# Designing a nanobody against exosome component Csl4

The target is the archaeal exosome complex component Csl4: MKQPGDVLASAMEYMPGKGVYEDNGELIAGVCGIVKEDTENMIISIEPSVSVPVEVKEGDKVFGKIQSVRDSMVSVEVLKVKGVKRSIGNYTVGTLHIAKMSKDFVSNIRELYQINDLIQATVIKAKPAIELTTSNGDDGVVYAKCDVTHDDLKIVDGKLWSEELRKVVNRKISKQYGKLQV

The starting nanobody, numbered sequentially like the target, is: EVQLLESGGGEVQPGGSLRLSCAASGFTFSIYIMSWYRQAPGKQREWVSYISVLGTTKYAESVKGRFTISRDNAKNTLYLQMSSLRAEDTAVYYCAKNGGGRGPPTSEANVDVWGQGTLVTVKP

Predicted starting complex, target first:
Amino acid sequence: MKQPGDVLASAMEYMPGKGVYEDNGELIAGVCGIVKEDTENMIISIEPSVSVPVEVKEGDKVFGKIQSVRDSMVSVEVLKVKGVKRSIGNYTVGTLHIAKMSKDFVSNIRELYQINDLIQATVIKAKPAIELTTSNGDDGVVYAKCDVTHDDLKIVDGKLWSEELRKVVNRKISKQYGKLQV
Amino acid sequence: EVQLLESGGGEVQPGGSLRLSCAASGFTFSIYIMSWYRQAPGKQREWVSYISVLGTTKYAESVKGRFTISRDNAKNTLYLQMSSLRAEDTAVYYCAKNGGGRGPPTSEANVDVWGQGTLVTVKP
Repeated sequence: MKQPGDVLASAMEYMPGKGVYEDNGELIAGVCGIVKEDTENMIISIEPSVSVPVEVKEGDKVFGKIQSVRDSMVSVEVLKVKGVKRSIGNYTVGTLHIAKMSKDFVSNIRELYQINDLIQATVIKAKPAIELTTSNGDDGVVYAKCDVTHDDLKIVDGKLWSEELRKVVNRKISKQYGKLQV
Repeated sequence: EVQLLESGGGEVQPGGSLRLSCAASGFTFSIYIMSWYRQAPGKQREWVSYISVLGTTKYAESVKGRFTISRDNAKNTLYLQMSSLRAEDTAVYYCAKNGGGRGPPTSEANVDVWGQGTLVTVKP
């Protein structure tokens, strides 16, 4: 493992490759990583060990947390792109409009989502701002707590159940509920 | 001043072994390819082996399987372990610091500095 500033080789012998720069006849690591050499072409490179920030794109499935609930939309903190090990490095917020929440008509957002719910959503627009949908059959709440008791809500017979209140709690439930992997 | 000082040469019987050493000073040893060359009486100097900055080793076909190059960057020392020696291995062996140009590490044109040489004689 090499650090930025480490001297790797003489520029009289090697050409600088990815992650390497020349300074005063020496080839210097420009990033943290593992050194690689190509002895056929005499190139020395660094394979970076620092993760590149994950960008959110149209069509991505994402996991996020409901931050706020308004009359016609919710704000979602986008936490992770599904299937990508690296987390999103920057604070990222998307909008989920009431018309995009379900294939069925929605009169009251609170019947589907509450603040602090974890959801799976699909990105329909990434720029200039992130717009989400949960109309797809697999999208919706993947983890929730009771608003009153703060206990985890469990699926019983296809519906969310509060053990403390002994009653059903309404959400748009993802088929992935309770299966979220960190 | 760059210096390369070879040692370990001498006389040996066919099939014998020798270990050559090259003490390096006056430069940052670890960032240069180091090489061994040899020159038999009446012959042109020829490349024997090199070891890269990452420890990759290459050998001339005539010595492959019999010679082993290594380096100790903490001691600024290059080694050549020679085994199964033959009469045709009789030569002056030179330690070489590469860095005289970009190009194949096997080319004498890319050597920057030579050692004084150490004689290896394999008796008939």

Every structure and binding outcome here comes from computational prediction rather than measurement.

1. The first candidate combines Ser52Trp and Leu54Phe in the binder's CDR2 loop with Asn98Tyr in CDR3, and it ranks worse than the starting design. Originally, Ser52 hydrogen-bonds to target Glu37, Leu54 lies against target Val35, Lys36 and Glu37, and Asn98 grazes target Glu13. With the aromatic replacements, the binder cannot be placed reliably. Crowding is a plausible cause, but no single change can be blamed.

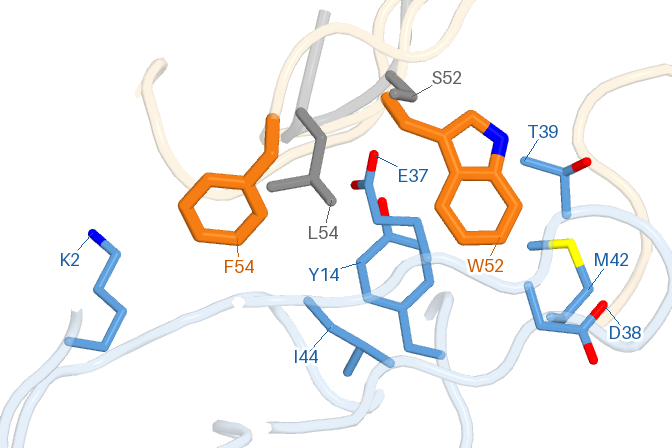
Leu54Phe and Ser52Trp, with old side chains in gray, new ones in orange and target residues, including Tyr14, Glu37 and Thr39, in blue. Only one of the repeated predictions is pictured each time, with dashes for its possible hydrogen bonds; a bond that most other predictions lack is treated as absent in the text.

2. Gly101Met, in CDR3, leaves predicted binding about the same. Glycine only brushes target Met12, and methionine does no more despite its length. A hydrophobic side chain generally helps when it becomes buried, and this one appears to find little to rest against. The starting design is retained.

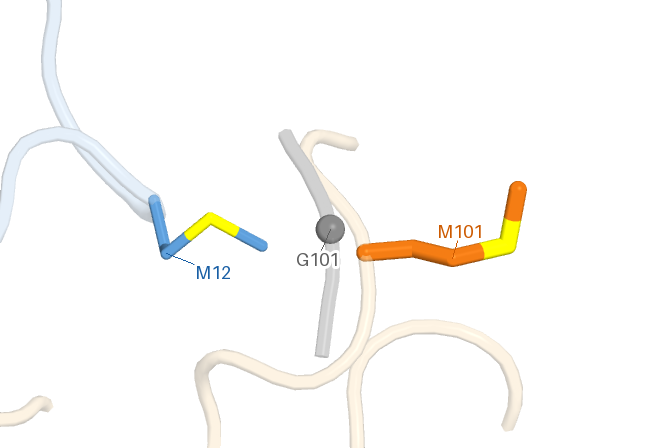
Gly101Met with target Met12.

3. Ser52Met, made alone, is predicted to impair binding. The small serine hydroxyl that bonds to target Glu37 gives way to a long side chain with no comparable donor, and the modelled complex becomes uncertain. Either the lost bond or the added bulk could be responsible, and serine stays.

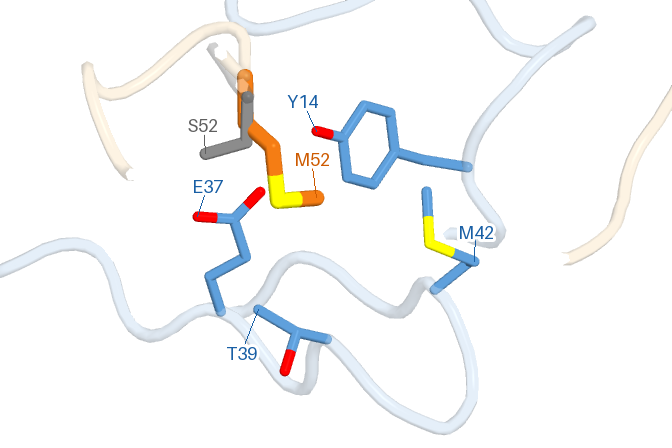
Ser52Met with target Tyr14, Glu37, Thr39 and Met42.

4. With Gly103Met in CDR3, the candidate ranks about level with the starting design. Old and new residues alike make only glancing contact with target Met42. The extra side chain thus adds no substantial packing, and the change is not kept.

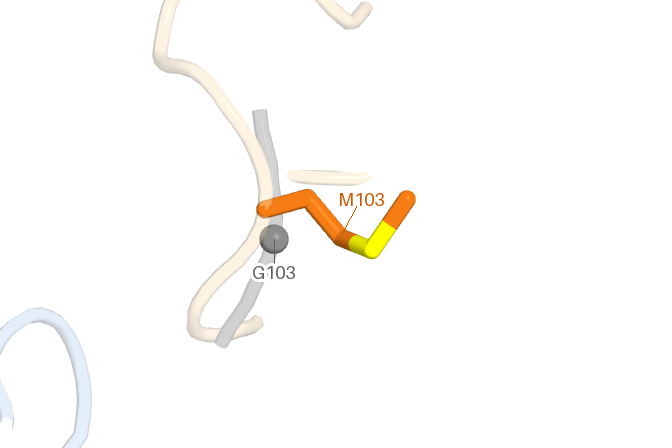
Gly103Met, with no target residue near enough to be drawn.

5. Ser52Ile is expected to reduce affinity. Isoleucine is branched and nonpolar, so it cannot replace the serine's hydrogen bond to target Glu37, and no dependable arrangement of the complex emerges. Since both flexible methionine and stiffer isoleucine fare worse, the position probably needs a small side chain, a hydroxyl, or both.

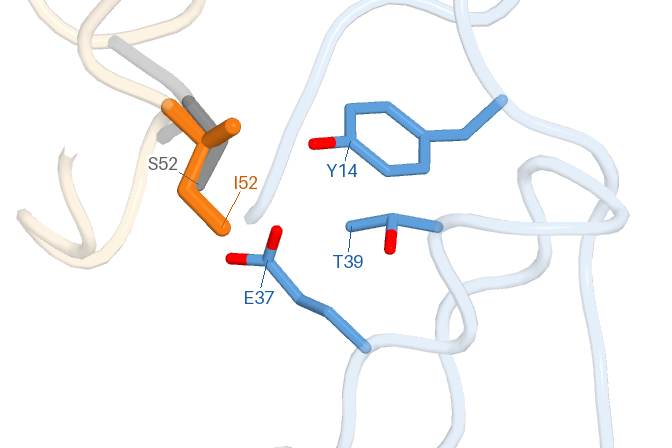
Ser52Ile with target Tyr14, Glu37 and Thr39.

6. Thr56Arg, in CDR2, makes little difference to predicted binding. Threonine hydrogen-bonds to target Glu37, whereas arginine hardly reaches that residue and forms no salt bridge despite its opposite charge. Elsewhere, binder Tyr32 gains a hydrogen bond to target Ser10, which may offset the loss. The starting design remains the best design so far.

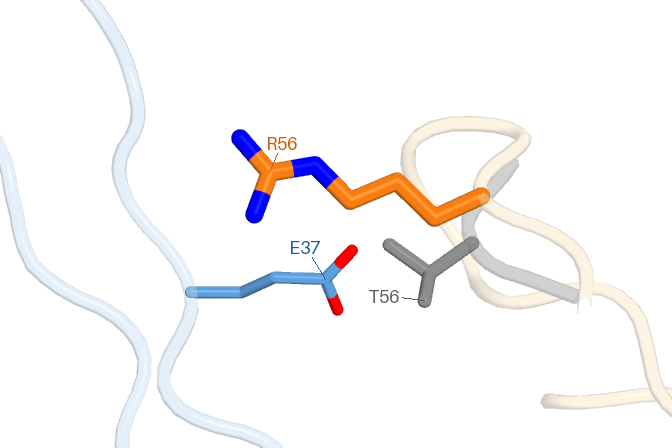
Thr56Arg with target Glu37.

7. Ile31Arg in CDR1, together with Asn98Tyr and Gly99His in CDR3, is predicted to diminish binding. Ile31 originally rests on target Val7, Leu8 and Ala9, and its backbone bonds to that of target Ser10. Asn98 lightly touches target Glu13, as Gly99 does Met12 and Glu13. The new complex is too uncertain to interpret. A charge on a nonpolar patch or added bulk in CDR3 could each be costly, and all three changes are dropped.

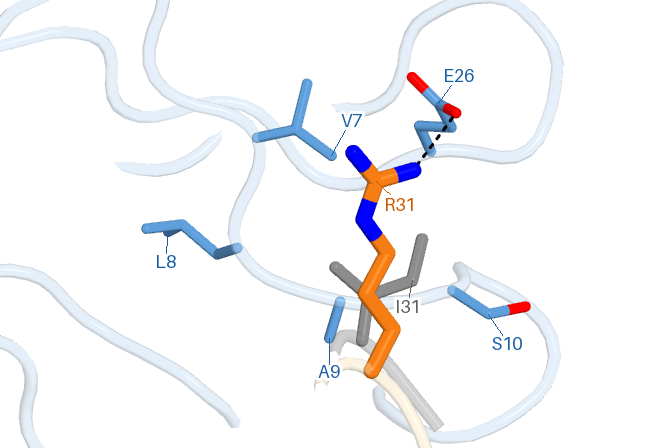
Ile31Arg with target Val7, Leu8, Ala9, Ser10 and Glu26.

8. Tyr32His, in CDR1, is predicted to improve binding greatly. Tyrosine leans on target Ser10, while the smaller histidine lies against target Glu13 and hydrogen-bonds to it, a role that suits a ring nitrogen donor facing a carboxylate. CDR2 gains contacts too: Val53 meets target Ala9 and forms a backbone hydrogen bond to target Tyr14, and Thr56 settles against target Thr39. This suggests that histidine lets both loops seat more closely. The candidate becomes the best design so far.

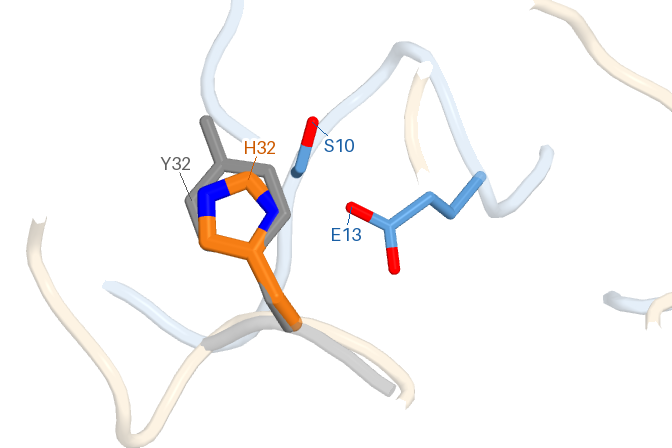
Tyr32His with target Ser10 and Glu13.

9. The reversal His32Tyr, joined by Pro104Ala and Asn110Gly in CDR3, ranks far worse than the best design so far. Residue 32 leaves target Glu13 and returns to Ser10. Binder Val53 loses its backbone bond to target Tyr14, and binder Arg102 leaves target Met15, although Asn98 gains a hydrogen bond to target Glu13. Positions 104 and 110 have little or no target contact, so the reversal is the likeliest cause, though it is not isolated here. His32 stays.

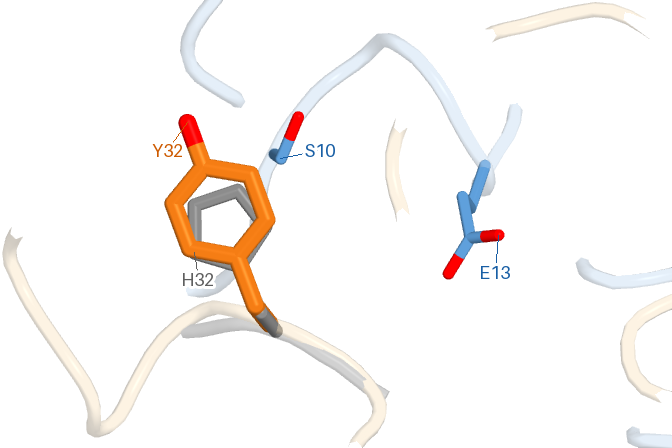
His32Tyr with target Ser10 and Glu13.

10. Gly101Lys, in CDR3, is expected to enhance affinity. The contacts do not explain why: lysine skims target Met12 just as glycine does, and binder Arg102 loses its packing against target Met15. Because methionine made no appreciable difference here, the positive charge may matter, perhaps through longer-range attraction to the target's acidic residues. Lys101 is carried forward alongside His32.

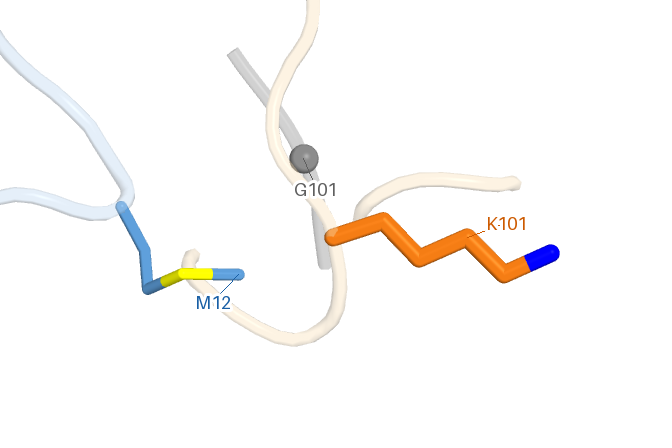
Gly101Lys with target Met12.

11. Ile33Thr, in CDR1, is predicted to impair binding severely. Isoleucine packs against target Glu13 and Tyr14. Threonine keeps the backbone hydrogen bond to Glu13 but exchanges that packing for hydrogen bonds to both residues. Binder Tyr50 also bonds to target Thr39, and Arg102 regains target Met15. However, His32 loses its hold on target Glu13, and Val53 its backbone bond to target Tyr14. The nonpolar bulk of isoleucine seems to support these neighboring interactions in a way that extra polar contacts cannot, and it is retained.

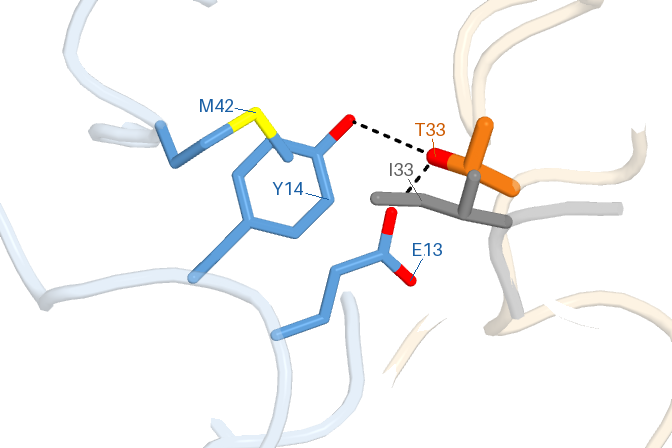
Ile33Thr with target Glu13, Tyr14 and Met42.

12. Expected affinity is essentially unchanged by Asp112Ala, in CDR3. Neither residue makes lasting contact with the target, so this carboxylate appears dispensable for the interface. The best design so far keeps its aspartate.

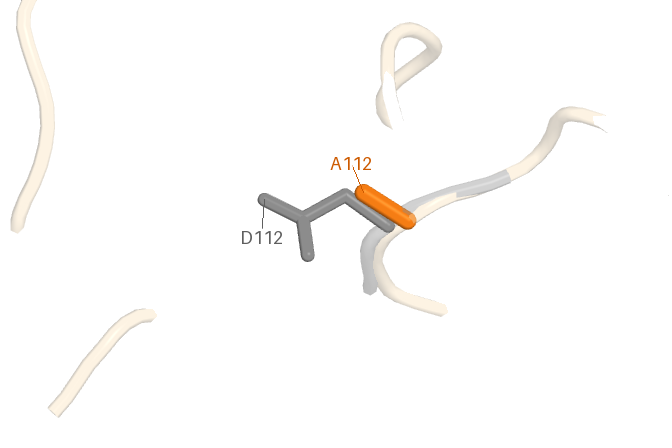
Asp112Ala, with no target residue near enough to be drawn.

13. Gly99Ile, also in CDR3, ranks far worse. Glycine sits at the edge of contact with target Met12 and Glu13, and with isoleucine the prediction no longer settles on a trustworthy placement. There may be no room for a branched side chain, or the loop may need backbone angles that only glycine readily adopts. Both readings fit the earlier candidate containing Gly99His, and glycine stays.

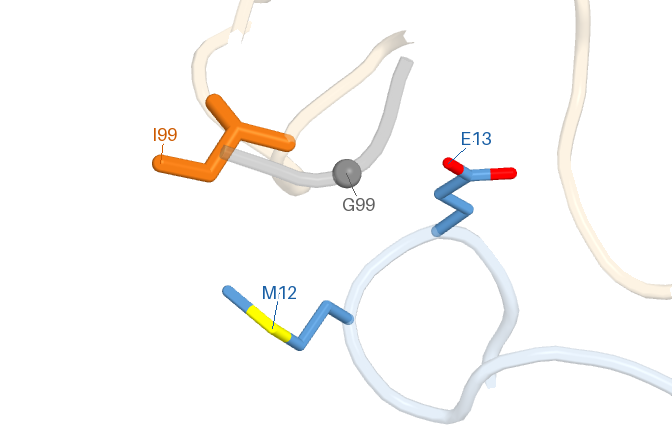
Gly99Ile with target Met12 and Glu13.

14. Lys101Leu is predicted to diminish binding. Both side chains merely graze target Met12, so direct contacts again offer no explanation. Neither leucine nor methionine reproduces the benefit of lysine, which supports the inference that charge matters more here than nonpolar bulk. Lysine is kept.

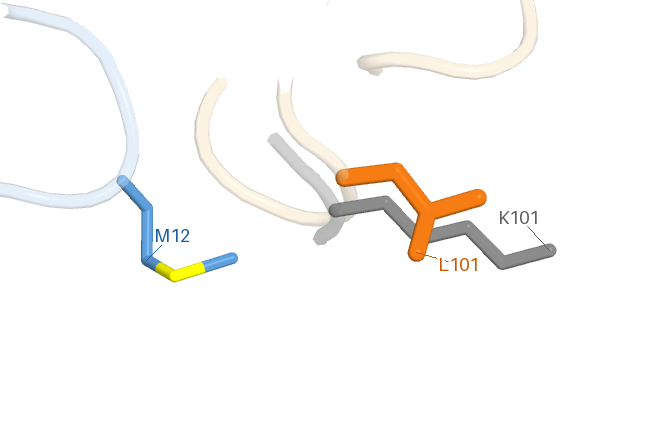
Lys101Leu with target Met12.

15. Ser52Thr and Val53Ile in CDR2, combined with Asp112Ala, are predicted to boost binding. Thr52 preserves the hydrogen bond to target Glu37 and, with an extra methyl group, also packs against it. Ile53 keeps the backbone bond and packing with target Tyr14, and reaches target Ile44 in place of Ala9. Meanwhile, binder Ile31 loses contact with target Val7 and Ala9, along with its backbone bond to Ser10. Ala112 still has no stable contact and was neutral alone, so the CDR2 pair probably supplies the gain, though their shares cannot be separated. All three changes enter the best design so far.

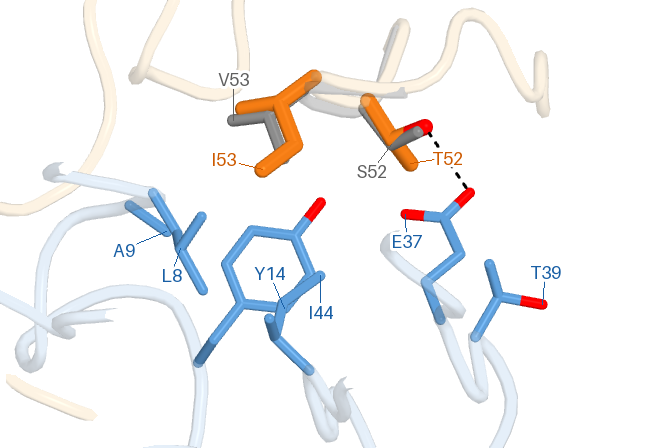
Val53Ile and Ser52Thr with target Leu8, Ala9, Tyr14, Glu37, Thr39 and Ile44.

16. Leu54Asp, in CDR2, is expected to reduce affinity. Leucine covers Val35, Lys36 and Glu37 along a target strand. Of these, aspartate contacts only Glu37, gaining a backbone hydrogen bond but bringing two negative charges close together. Binder Thr56 also loses its hydrogen bond to that glutamate. Repulsion and reduced nonpolar coverage are both likely costs, and leucine remains.

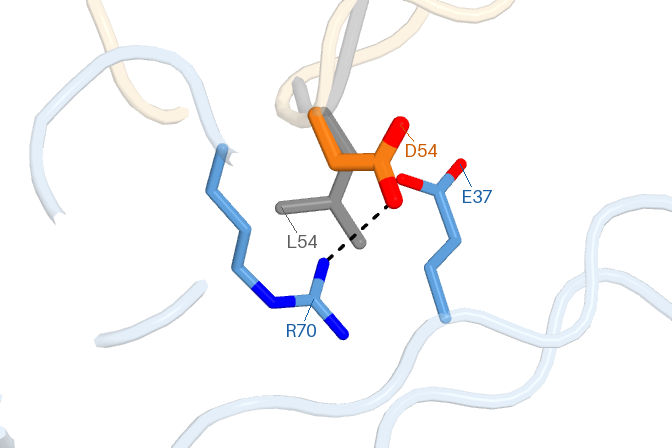
Leu54Asp with target Glu37 and Arg70, the old binder being overlaid on the new pose.

17. The candidate carrying Ile31Glu in CDR1 and Thr52Leu and Thr56Ala in CDR2 ranks worse. Residue 31 shifts from target Leu8 to Val7, placing a charge by nonpolar residues. Leu52 spreads across target Glu37, Thr39 and Met42, while Ala56 scarcely reaches Glu37 and Thr39. Neither preserves its threonine's hydrogen bond to Glu37. Wider packing may not compensate for the missing hydroxyls, but the individual effects are unresolved, and none of the changes is kept.

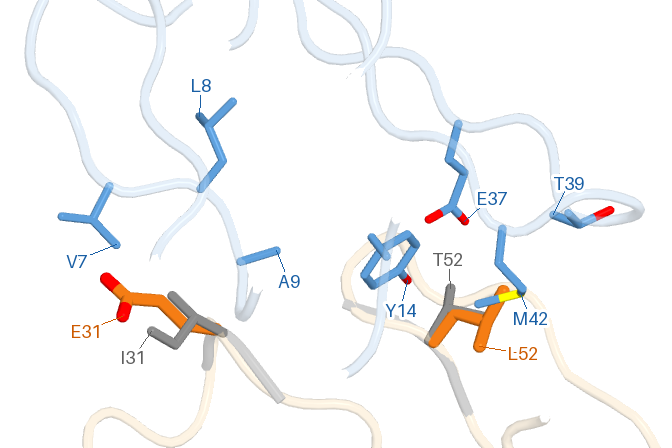
Ile31Glu and Thr52Leu with target residues including Val7, Leu8, Glu37, Thr39 and Met42.

The best design overall is candidate 15, which carries Tyr32His, Ser52Thr, Val53Ile, Gly101Lys and Asp112Ala. It ranks far better than the starting design, and its interface is predicted with moderate confidence.

Its sequence is: EVQLLESGGGEVQPGGSLRLSCAASGFTFSIHIMSWYRQAPGKQREWVSYITILGTTKYAESVKGRFTISRDNAKNTLYLQMSSLRAEDTAVYYCAKNGGKRGPPTSEANVAVWGQGTLVTVKP

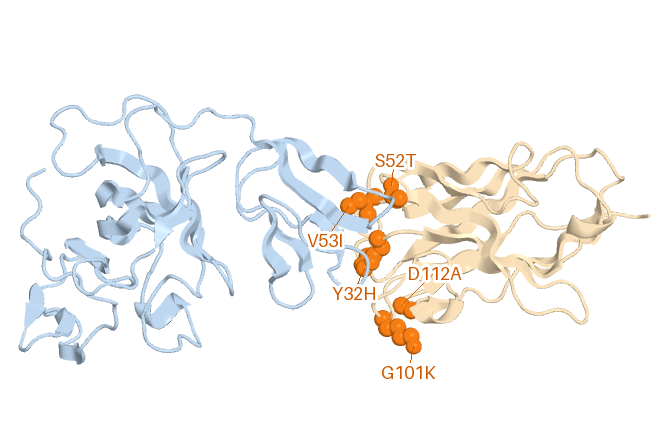
The whole final complex, with the target in pale blue, the binder in pale orange and the side chains that differ from the start as orange spheres.

The predictions favor a binder that engages target Glu13 and Tyr14 on one hand and the strand around target Glu37 on the other. In CDR1, this means a compact hydrogen-bonding histidine at position 32 and a nonpolar isoleucine at 33, with Ile31 resting on target Leu8. In CDR2, it means a small hydroxyl side chain at 52 for target Glu37, followed by aliphatic residues at 53, against target Tyr14 and Ile44, and at 54, along the strand. Thr56 also bonds to target Glu37, although arginine is tolerated there in the starting design.

In CDR3, the predictions favor glycine at 99 and lysine at 101. The final model also has Asn98 against target Glu13, Pro105 against target Met42, and Arg102 bonding to the backbone of target Ala11 and forming a salt bridge with target Glu22, though none of these is tested alone. The changes to avoid, by these predictions, are large nonpolar residues at 52, bulk at 99, a negative charge at 54 and trading the packing of Ile33 for polar contacts.